# Shaping a nanobody against a Brix domain protein

The target, a Brix domain-containing protein from Ignisphaera aggregans: MSKVIITTSRRPTKTSRKFVKILSMIIPNSLKITRGKYTINSLLLQALDLNAEKIIIVRNKKGNPGYIDVYSVDIANFTLSKLCNIKICGYKLVEDYKHIPINNQIILLEDNLSRIDLDEYTLTCIFKCFNINIVSSKFLCKDRNVLEVYIEKVNKNINNIYELSFKDCKGSLKGMVLKICPTKTIK

The starting nanobody: QVQLQESGGGLVQAGGSLRLSCAASEHLSGDAVLGWFRQAPGKEREFVAAITWDDGATYYADSVKGRFTISRDNAKRTQYLQMSSLKPEDTAVYYCAALDIDEDDDQITTKDYWGQGTQVTVSS

Structure prediction before any mutation:
Amino acid sequence: MSKVIITTSRRPTKTSRKFVKILSMIIPNSLKITRGKYTINSLLLQALDLNAEKIIIVRNKKGNPGYIDVYSVDIANFTLSKLCNIKICGYKLVEDYKHIPINNQIILLEDNLSRIDLDEYTLTCIFKCFNINIVSSKFLCKDRNVLEVYIEKVNKNINNIYELSFKDCKGSLKGMVLKICPTKTIK
Amino acid sequence: QVQLQESGGGLVQAGGSLRLSCAASEHLSGDAVLGWFRQAPGKEREFVAAITWDDGATYYADSVKGRFTISRDNAKRTQYLQMSSLKPEDTAVYYCAALDIDEDDDQITTKDYWGQGTQVTVSS
Repeated sequence: MSKVIITTSRRPTKTSRKFVKILSMIIPNSLKITRGKYTINSLLLQALDLNAEKIIIVRNKKGNPGYIDVYSVDIANFTLSKLCNIKICGYKLVEDYKHIPINNQIILLEDNLSRIDLDEYTLTCIFKCFNINIVSSKFLCKDRNVLEVYIEKVNKNINNIYELSFKDCKGSLKGMVLKICPTKTIK
Repeated sequence: QVQLQESGGGLVQAGGSLRLSCAASEHLSGDAVLGWFRQAPGKEREFVAAITWDDGATYYADSVKGRFTISRDNAKRTQYLQMSSLKPEDTAVYYCAALDIDEDDDQITTKDYWGQGTQVTVSS
């Protein structure tokens, strides 16, 4: 499983730094890097050093986390390519947000996947961002620490808003609940 | 458009030294990463070394650490790979590369440039 670097864009806020911290506890095999003095070229060198094939950058909008940009690192071709982004229109921390299982896997049940009314671009980006495994059952809960992701439409009106939530095997919410406002597939 | 030109390749005996140079035809943006790659016959191209244009931070593949040194001269738009203690397994075509990275108002764009390659042959 390849490592993932997670960081902020330039000029992060206290809010965006906390968001990235929690996101790095949810995403498997991830490492949060404080943006501070690091340029993009420094992040690329750190990706090489860590054998990380993916960099996730959280961009702000009006002082809050507004986008999650997913980049691939291809060392053999010396490229850093934007794969996709996810537009965020809100989040809230769950009650015990600091207690997320170490070495977690994120799963989505096949039965739940068929019920998601979300455009293919955004859904694919969520899968790439969170490294989601599609499974037929929660059998993995017998001997592994896993998070189950739920993707649910919040409002049936013209505002196309979805919530991503993560539950452990006991059904307890972990980390945060993300509100996603998908845009068109134009990057 | 940036063009990269390698020079300094050739035949050298094992244990010897060789210095590769790579000149860029025009200036890169300030956030560029420069690098060297190599490809031996029948193998995939592999990373050798990288250096950041602005502050000179370096990173090396394990197979060359302690033997190879990457450097750059910003005024000449040139990067160098000093190779020492050469082994026959260092025989390859060496490519210089540059990744021009531009981060403007939360947008990151990149453009990669590659040289045509220079042969390095290390005889026993």

The site spans a helical stretch of the target from Ile40 to Asp49, a run from Ile75 to Leu80, nearby strand residues Arg59 and Tyr71, and loop residues Arg10, Arg35 and Thr39. Numbering is sequential along each chain, with no antibody scheme.

All structures and binding outcomes here are predictions, with no assay behind them. Each step makes swaps in the nanobody and is compared with the reference, the best design so far.

## CDR1 and its neighbours along the helix

Step 1 makes V33L and D105E. Val33 in CDR1 sits against the target's Asn41, Leu44 and Phe78, while Asp105 in CDR3 only grazes its Arg11. The result is a large predicted gain, and this design becomes the reference. Leu33 meets target Leu44, Leu45 and Phe78, Glu105 brushes target Arg59, and the nanobody's Ile108 adds a backbone hydrogen bond to target Tyr71. The longer leucine plausibly fills this greasy patch better, though the swaps share the credit.

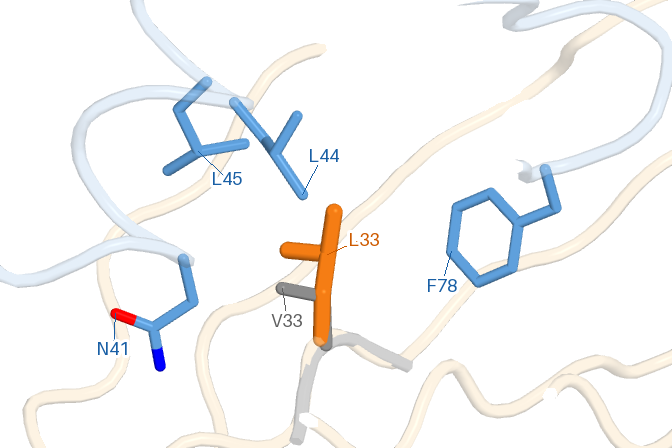
V33L beside target Asn41, Leu44, Leu45 and Phe78, with the old side chain gray, the new one orange and the target's residues blue. Here and below, any dashes link polar atoms that lie close in one sampled model; the text counts only contacts that most of the models share.

Step 2 pairs D54S with I108V. Asp54 in CDR2 lightly touches target Thr39 and Asn41; Ile108 in CDR3 lies against target Ile40 and Tyr71, with that backbone bond. This is a predicted loss. Ser54 makes no lasting contact, and Val108 keeps the packing without the bond. Either shortening could be responsible.

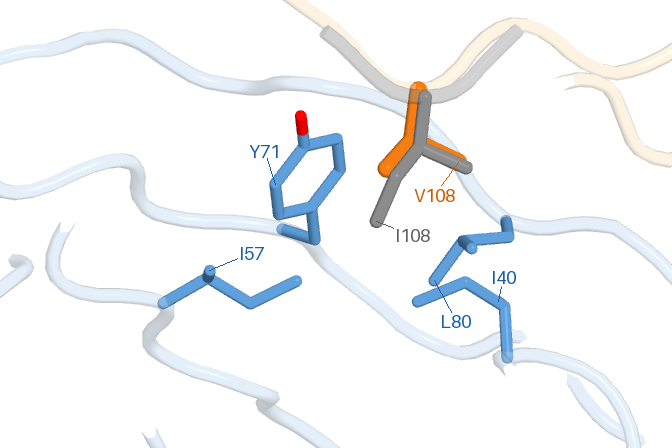
I108V with target Ile40, Ile57, Tyr71 and Leu80.

Step 3 tries G30S and L33V in CDR1, where Gly30 skims target Asn41 and Leu33 covers the greasy patch. A predicted loss follows. Ser30 adds no contact, and Val33 trades target Leu45 for Asn41 again. That fits a preference for leucine at 33, although losing glycine's flexibility could also matter.

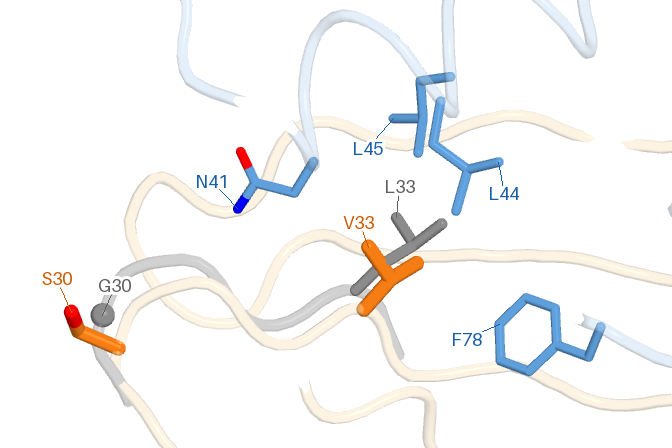
L33V and G30S near target Asn41, Leu44, Leu45 and Phe78.

Step 4 combines Y59F, A97T and A98Y. Tyr59 in CDR2 rests on target Leu48 and Asp49. In CDR3, Ala97 sits against target Phe78 and Ala98 just reaches it. The predicted loss is large, and the model cannot place the nanobody reliably. Larger side chains may crowd Phe78, but removing Tyr59's hydroxyl cannot be ruled out.

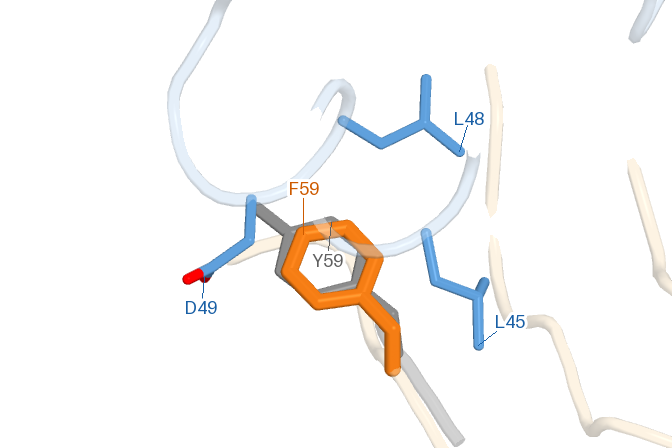
Y59F beside target Leu45, Leu48 and Asp49.

## CDR3, the arginines and the strands

Step 5 brings D31I, E103I, D106Y and T109S. The backbones of Asp31 and Asp106 hydrogen-bond to target Asn41 and Arg59, respectively. Glu103 forms salt bridges with target Arg10 and Arg35 and touches Ile40, while Thr109 has no stable partner. The outcome is a large predicted loss, with no trustworthy complex to inspect. Stripping acidic groups from beside an arginine-rich surface is a likely cause.

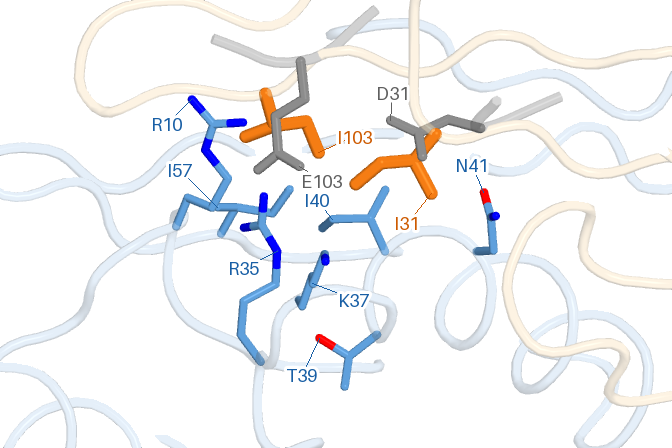
E103I and D31I near target Arg10, Arg35, Thr39, Ile40 and Asn41.

Step 6 makes T58A, D104T, I108V and T110S. Thr58 grazes target Leu45, Asp104 holds nothing steadily, and Ile108 still lies on target Ile40 and Tyr71. Thr110 leans on target Leu80 and hydrogen-bonds to its backbone. Together they give a predicted gain and a new reference.

Ser110 keeps the hydrogen bond, Val108 this time keeps both packing and backbone bond, and the nanobody's Leu99 now reaches target Thr79. Positions 58 and 104 stay peripheral. The contacts don't clearly explain the gain, but valine is evidently tolerated at 108, which shifts suspicion in step 2 toward D54S.

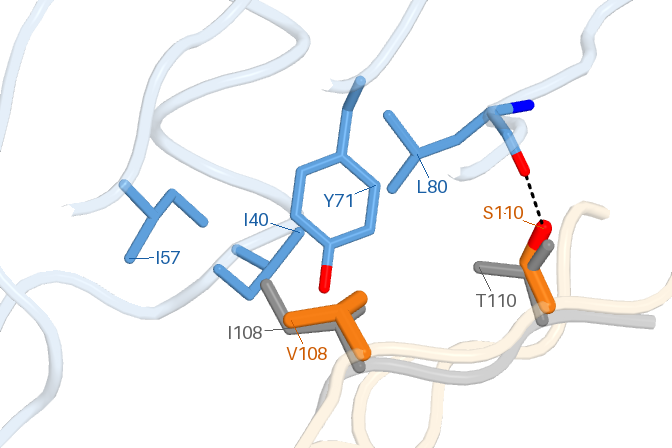
I108V and T110S with target Ile40, Ile57, Tyr71 and Leu80.

## Around the target's Phe78 and Asn41

Step 7 tests L34N and L99I. Leu34 in CDR1 has only a glancing contact with target Phe78; Leu99 in CDR3 presses against Phe78 and Thr79. A large predicted loss leaves the binding arrangement uncertain. Position 34 usually points into a nanobody's core, where polar asparagine would fit poorly, and isoleucine's branching near the backbone may not suit 99.

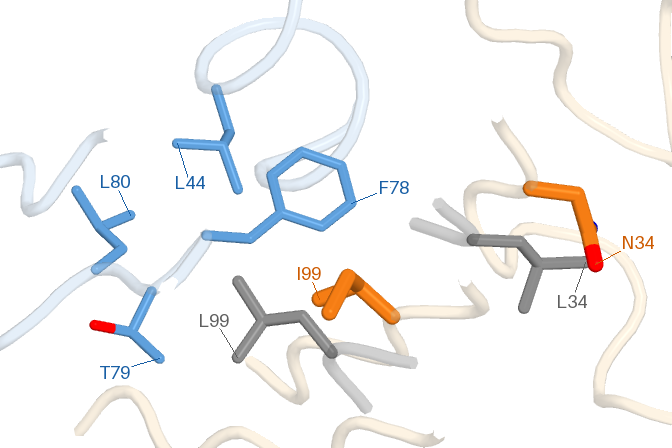
L99I and L34N near target Leu44, Phe78, Thr79 and Leu80.

Step 8 introduces L34I, D55F and I101Y. Leu34 brushes target Phe78, Asp55 brushes Ser42, and Ile101 nestles against the target's Ile40 and Asn41. The predicted loss is large, and no dependable placement emerges. Tyrosine may be too bulky at 101, though the other swaps could contribute.

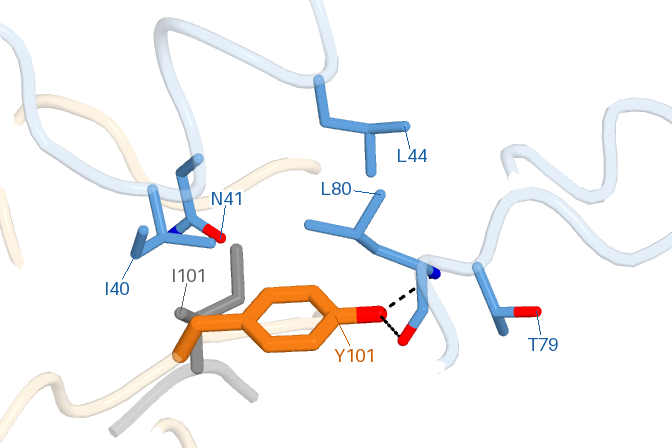
I101Y beside target Ile40, Asn41 and Leu44.

Step 9 joins G35R, T52D, A97V and L99M. Gly35 lies at the edge of target Phe78, Ala97 and Leu99 touch it directly, and Leu99 also meets Thr79. Thr52 in CDR2 contacts target Asn41 and Leu45. The combination brings a large predicted loss, with the docking unresolved. Crowding around Phe78 is plausible, as is the cost of a charge next to Leu45.

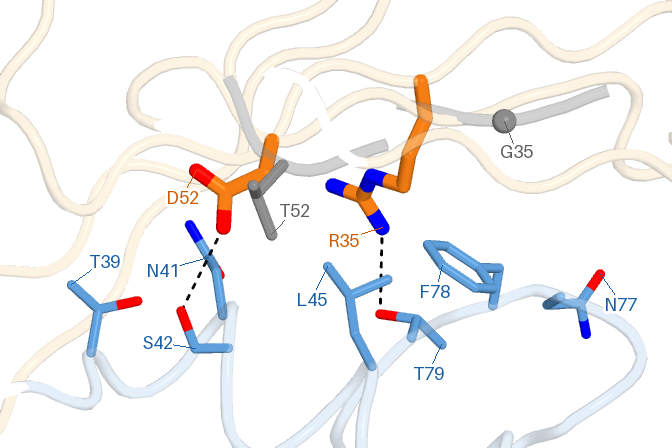
T52D and G35R with target Asn41, Leu45, Asn77 and Phe78.

Step 10 makes D31E, W53L and D112T. Asp31 rests on target Thr39, Trp53 skims Asn41, and Asp112 in CDR3 loosely borders the target's Asn77, Phe78 and Thr79. This earns a predicted gain and becomes the reference.

Glu31 keeps the Thr39 contact, forms a salt bridge with target Arg10 and bonds to Asn41 through its backbone. Thr112 lies against target Phe78 and hydrogen-bonds to its backbone, while Leu53 stays marginal. Glutamate's extra reach and threonine's mix of methyl and hydroxyl both look useful, though neither is tested alone.

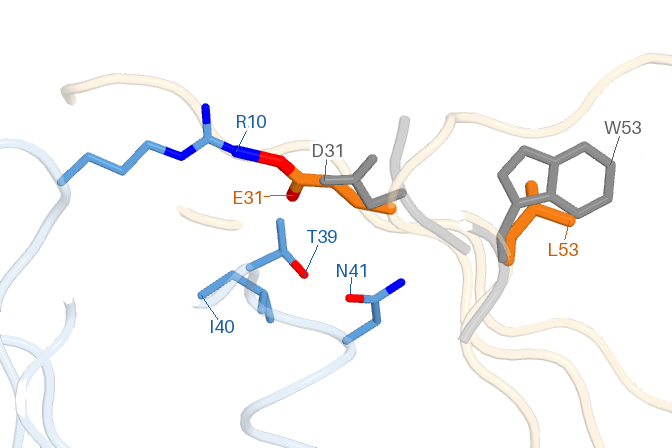
D31E and W53L near target Arg10, Thr39, Ile40 and Asn41.

Step 11 tries G35S, D54N and A97R. Gly35 and Ala97 flank target Phe78, and Asp54 now hydrogen-bonds to target Thr39 and Asn41. It ends in a large predicted loss. Arg97 bonds to the backbone of target Asn77 and Phe78, but Ser35 finds no steady partner and Asn54 merely grazes Thr39. The nanobody also loses contacts with target Asn41, Leu44 and Leu48, suggesting that accommodating arginine shifts it off the helix.

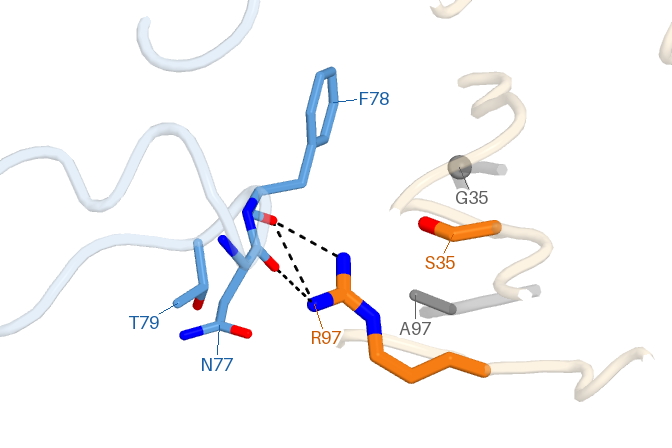
A97R and G35S beside target Asn77, Phe78 and Thr79.

Step 12 pairs L34Q with I101R. Leu34 is at the fringe of target Phe78, and Ile101 sits on target Ile40 and Asn41. The model returns a large predicted loss. Gln34 remains at the fringe; Arg101 keeps the packing but brings its positive charge close to target Arg10. The nanobody's Ala32 and Asp54 lose hydrogen bonds to target Asn41 and Thr39, respectively. Repulsion, bulk at 101 or a polar residue in the core could each contribute.

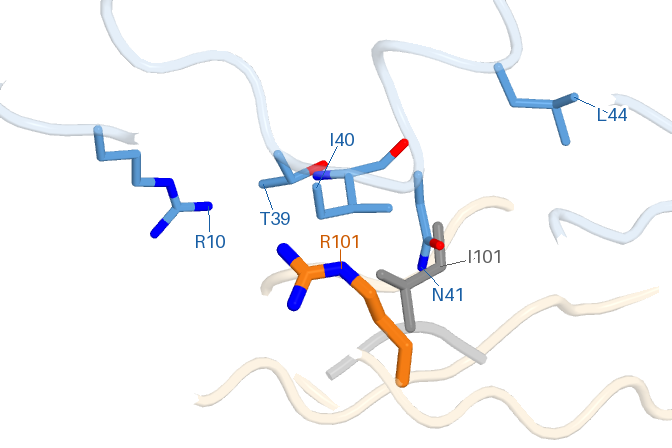
I101R with target Arg10, Thr39, Ile40 and Asn41.

Step 13 combines T52I, L99F and D106E. Thr52 touches target Asn41, Leu99 covers Phe78 and Thr79, and Asp106's backbone bonds to target Arg59. The predicted loss is large. Glu106 keeps its bond, Ile52 extends to target Ser42 and Leu45, and Phe99 extends to Leu44 and Leu80. Yet the nanobody's Ala32 and Asp54 lose their hydrogen bonds around target Asn41. The extra bulk seems to buy packing at the expense of that polar network.

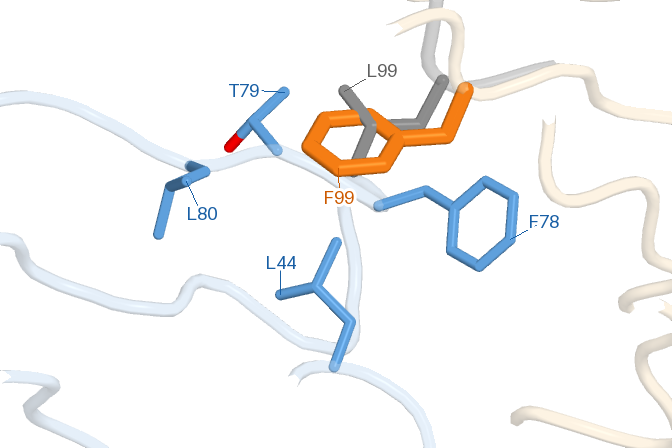
L99F among target Leu44, Phe78, Thr79 and Leu80.

## The helix face and the Phe78 segment

Step 14 makes A50V, A57L, Y59L and S110M. In CDR2, Ala50 brushes target Leu45 and Leu48, Ala57 brushes Leu45, and Tyr59 spans Leu45, Leu48 and Asp49. Ser110 bonds to the backbone of target Leu80. The set produces a predicted loss. Leu57 and Leu59 keep their predecessors' partners, Val50 reaches target Phe78, and Met110 trades the hydrogen bond for packing against target Tyr71 and Leu80. The nanobody's Glu105 gains a salt bridge to target Arg11, but its Asp54 loses its bonds. The new contacts apparently don't repay the lost ones.

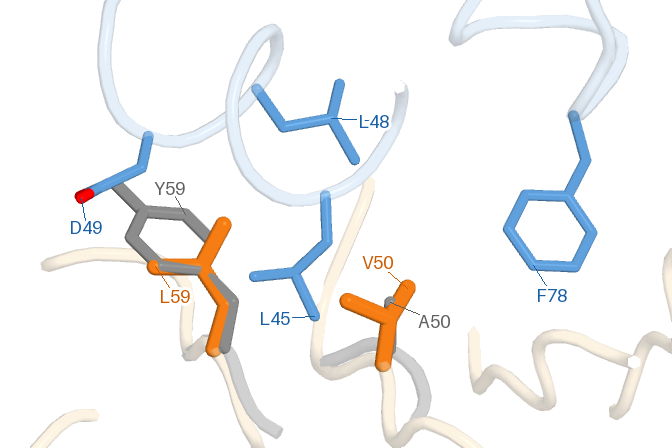
Y59L and A50V near target Leu45, Leu48, Asp49 and Phe78.

Step 15 brings A32P, L33P, L34M and T52E. Ala32's backbone bonds to target Asn41, which Thr52 also touches. Leu33 contacts target Asn41, Leu44 and Phe78, and Leu34 grazes Phe78. A large predicted loss results, without a credible bound arrangement. Proline has no backbone NH and restricts the chain, so consecutive prolines may well distort CDR1.

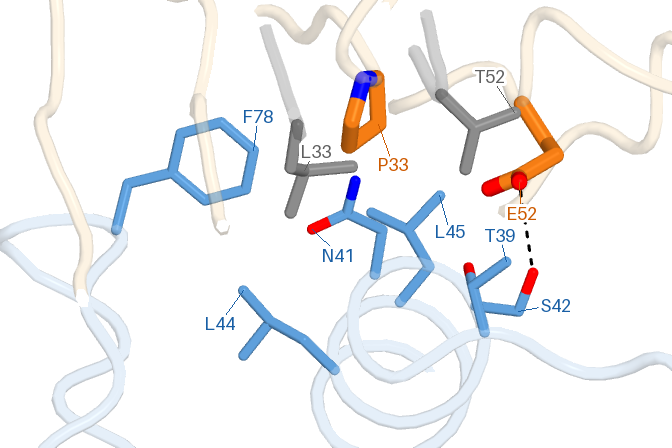
L33P and T52E with target Asn41, Leu44, Leu45 and Phe78.

Step 16 tests L99E and V108T. Leu99 lies on target Phe78 and Thr79; Val108 lies on target Ile40 and Tyr71, with a backbone bond to the latter. Here the predicted loss is large. Glu99 still touches Phe78 and hydrogen-bonds to target Asn41, but the nanobody's Ala32 and Thr52 let go of Asn41. Thr108 only skims Tyr71. Both positions probably need nonpolar side chains, since threonine is nearly valine's shape yet fails to hold its contacts.

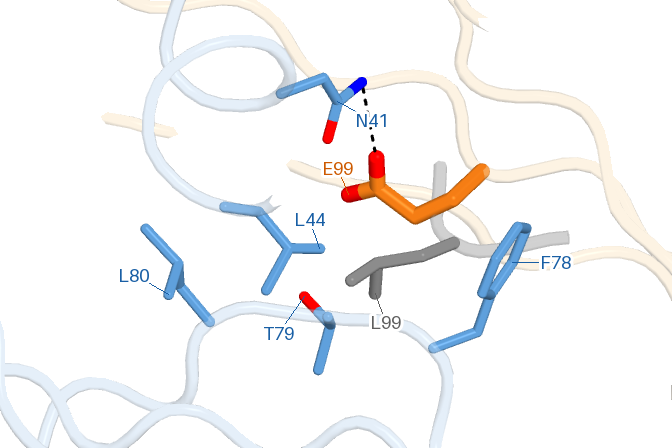
L99E near target Asn41, Leu44, Phe78 and Leu80.

Step 17 pairs G35K with D55Q, where Gly35 lightly touches target Phe78 and Asp55 lightly touches Ser42. They give a large predicted loss. Gln55 brushes target Lys37 and Ser42, and Lys35 bonds to the backbone of target Asn77 and Phe78. Meanwhile the nanobody's Phe37 loses target Phe78, its Leu33 loses Leu44, and its Ala32 loses the Asn41 bond. As in step 11, a long side chain here seems to displace the surrounding interface.

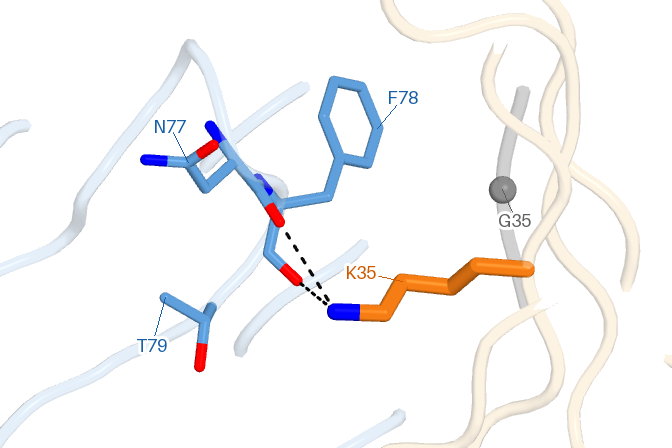
G35K beside target Asn77, Phe78 and Thr79.

## What this target wants

The best design is the reference from step 10, a large predicted gain over the start with a confidently modelled interface. It carries D31E, V33L, W53L, T58A, D104T, D105E, I108V, T110S and D112T.

Its sequence: QVQLQESGGGLVQAGGSLRLSCAASEHLSGEALLGWFRQAPGKEREFVAAITLDDGAAYYADSVKGRFTISRDNAKRTQYLQMSSLKPEDTAVYYCAALDIDETEDQVTSKTYWGQGTQVTVSS

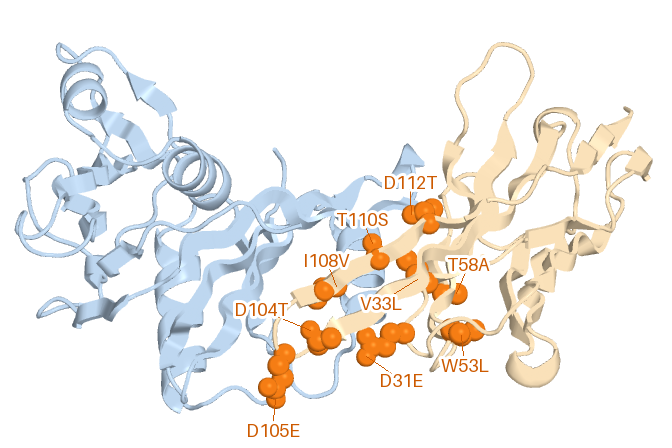
The whole final complex, with the target pale blue, the nanobody pale orange and side chains that differ from the start as orange spheres.

The predictions favor a snug nonpolar surround for the target's Phe78, supplied by the nanobody's Leu33, Ala97, Leu99 and framework Phe37 and Trp114, with Gly35 leaving room. The nanobody's Phe47 and Tyr59 cover target Leu48, and its aliphatic Ile101 and Val108 cover target Ile40.

Around that core, they favor glutamates at 31 and 103 facing the target's arginines, and small hydroxyl side chains at 110 and 112 bonding to its backbone. The nanobody's Ala32, Thr52 and Asp54 should stay seated around target Asn41.

Since swaps came in groups, the warnings are inferences: avoid bulk at 35 and 97, polar groups at 34, 99 and 108, prolines at 32 and 33, and positive charge near target Arg10. Added contacts tend to come with a predicted loss when they cost the hydrogen bonds around target Asn41.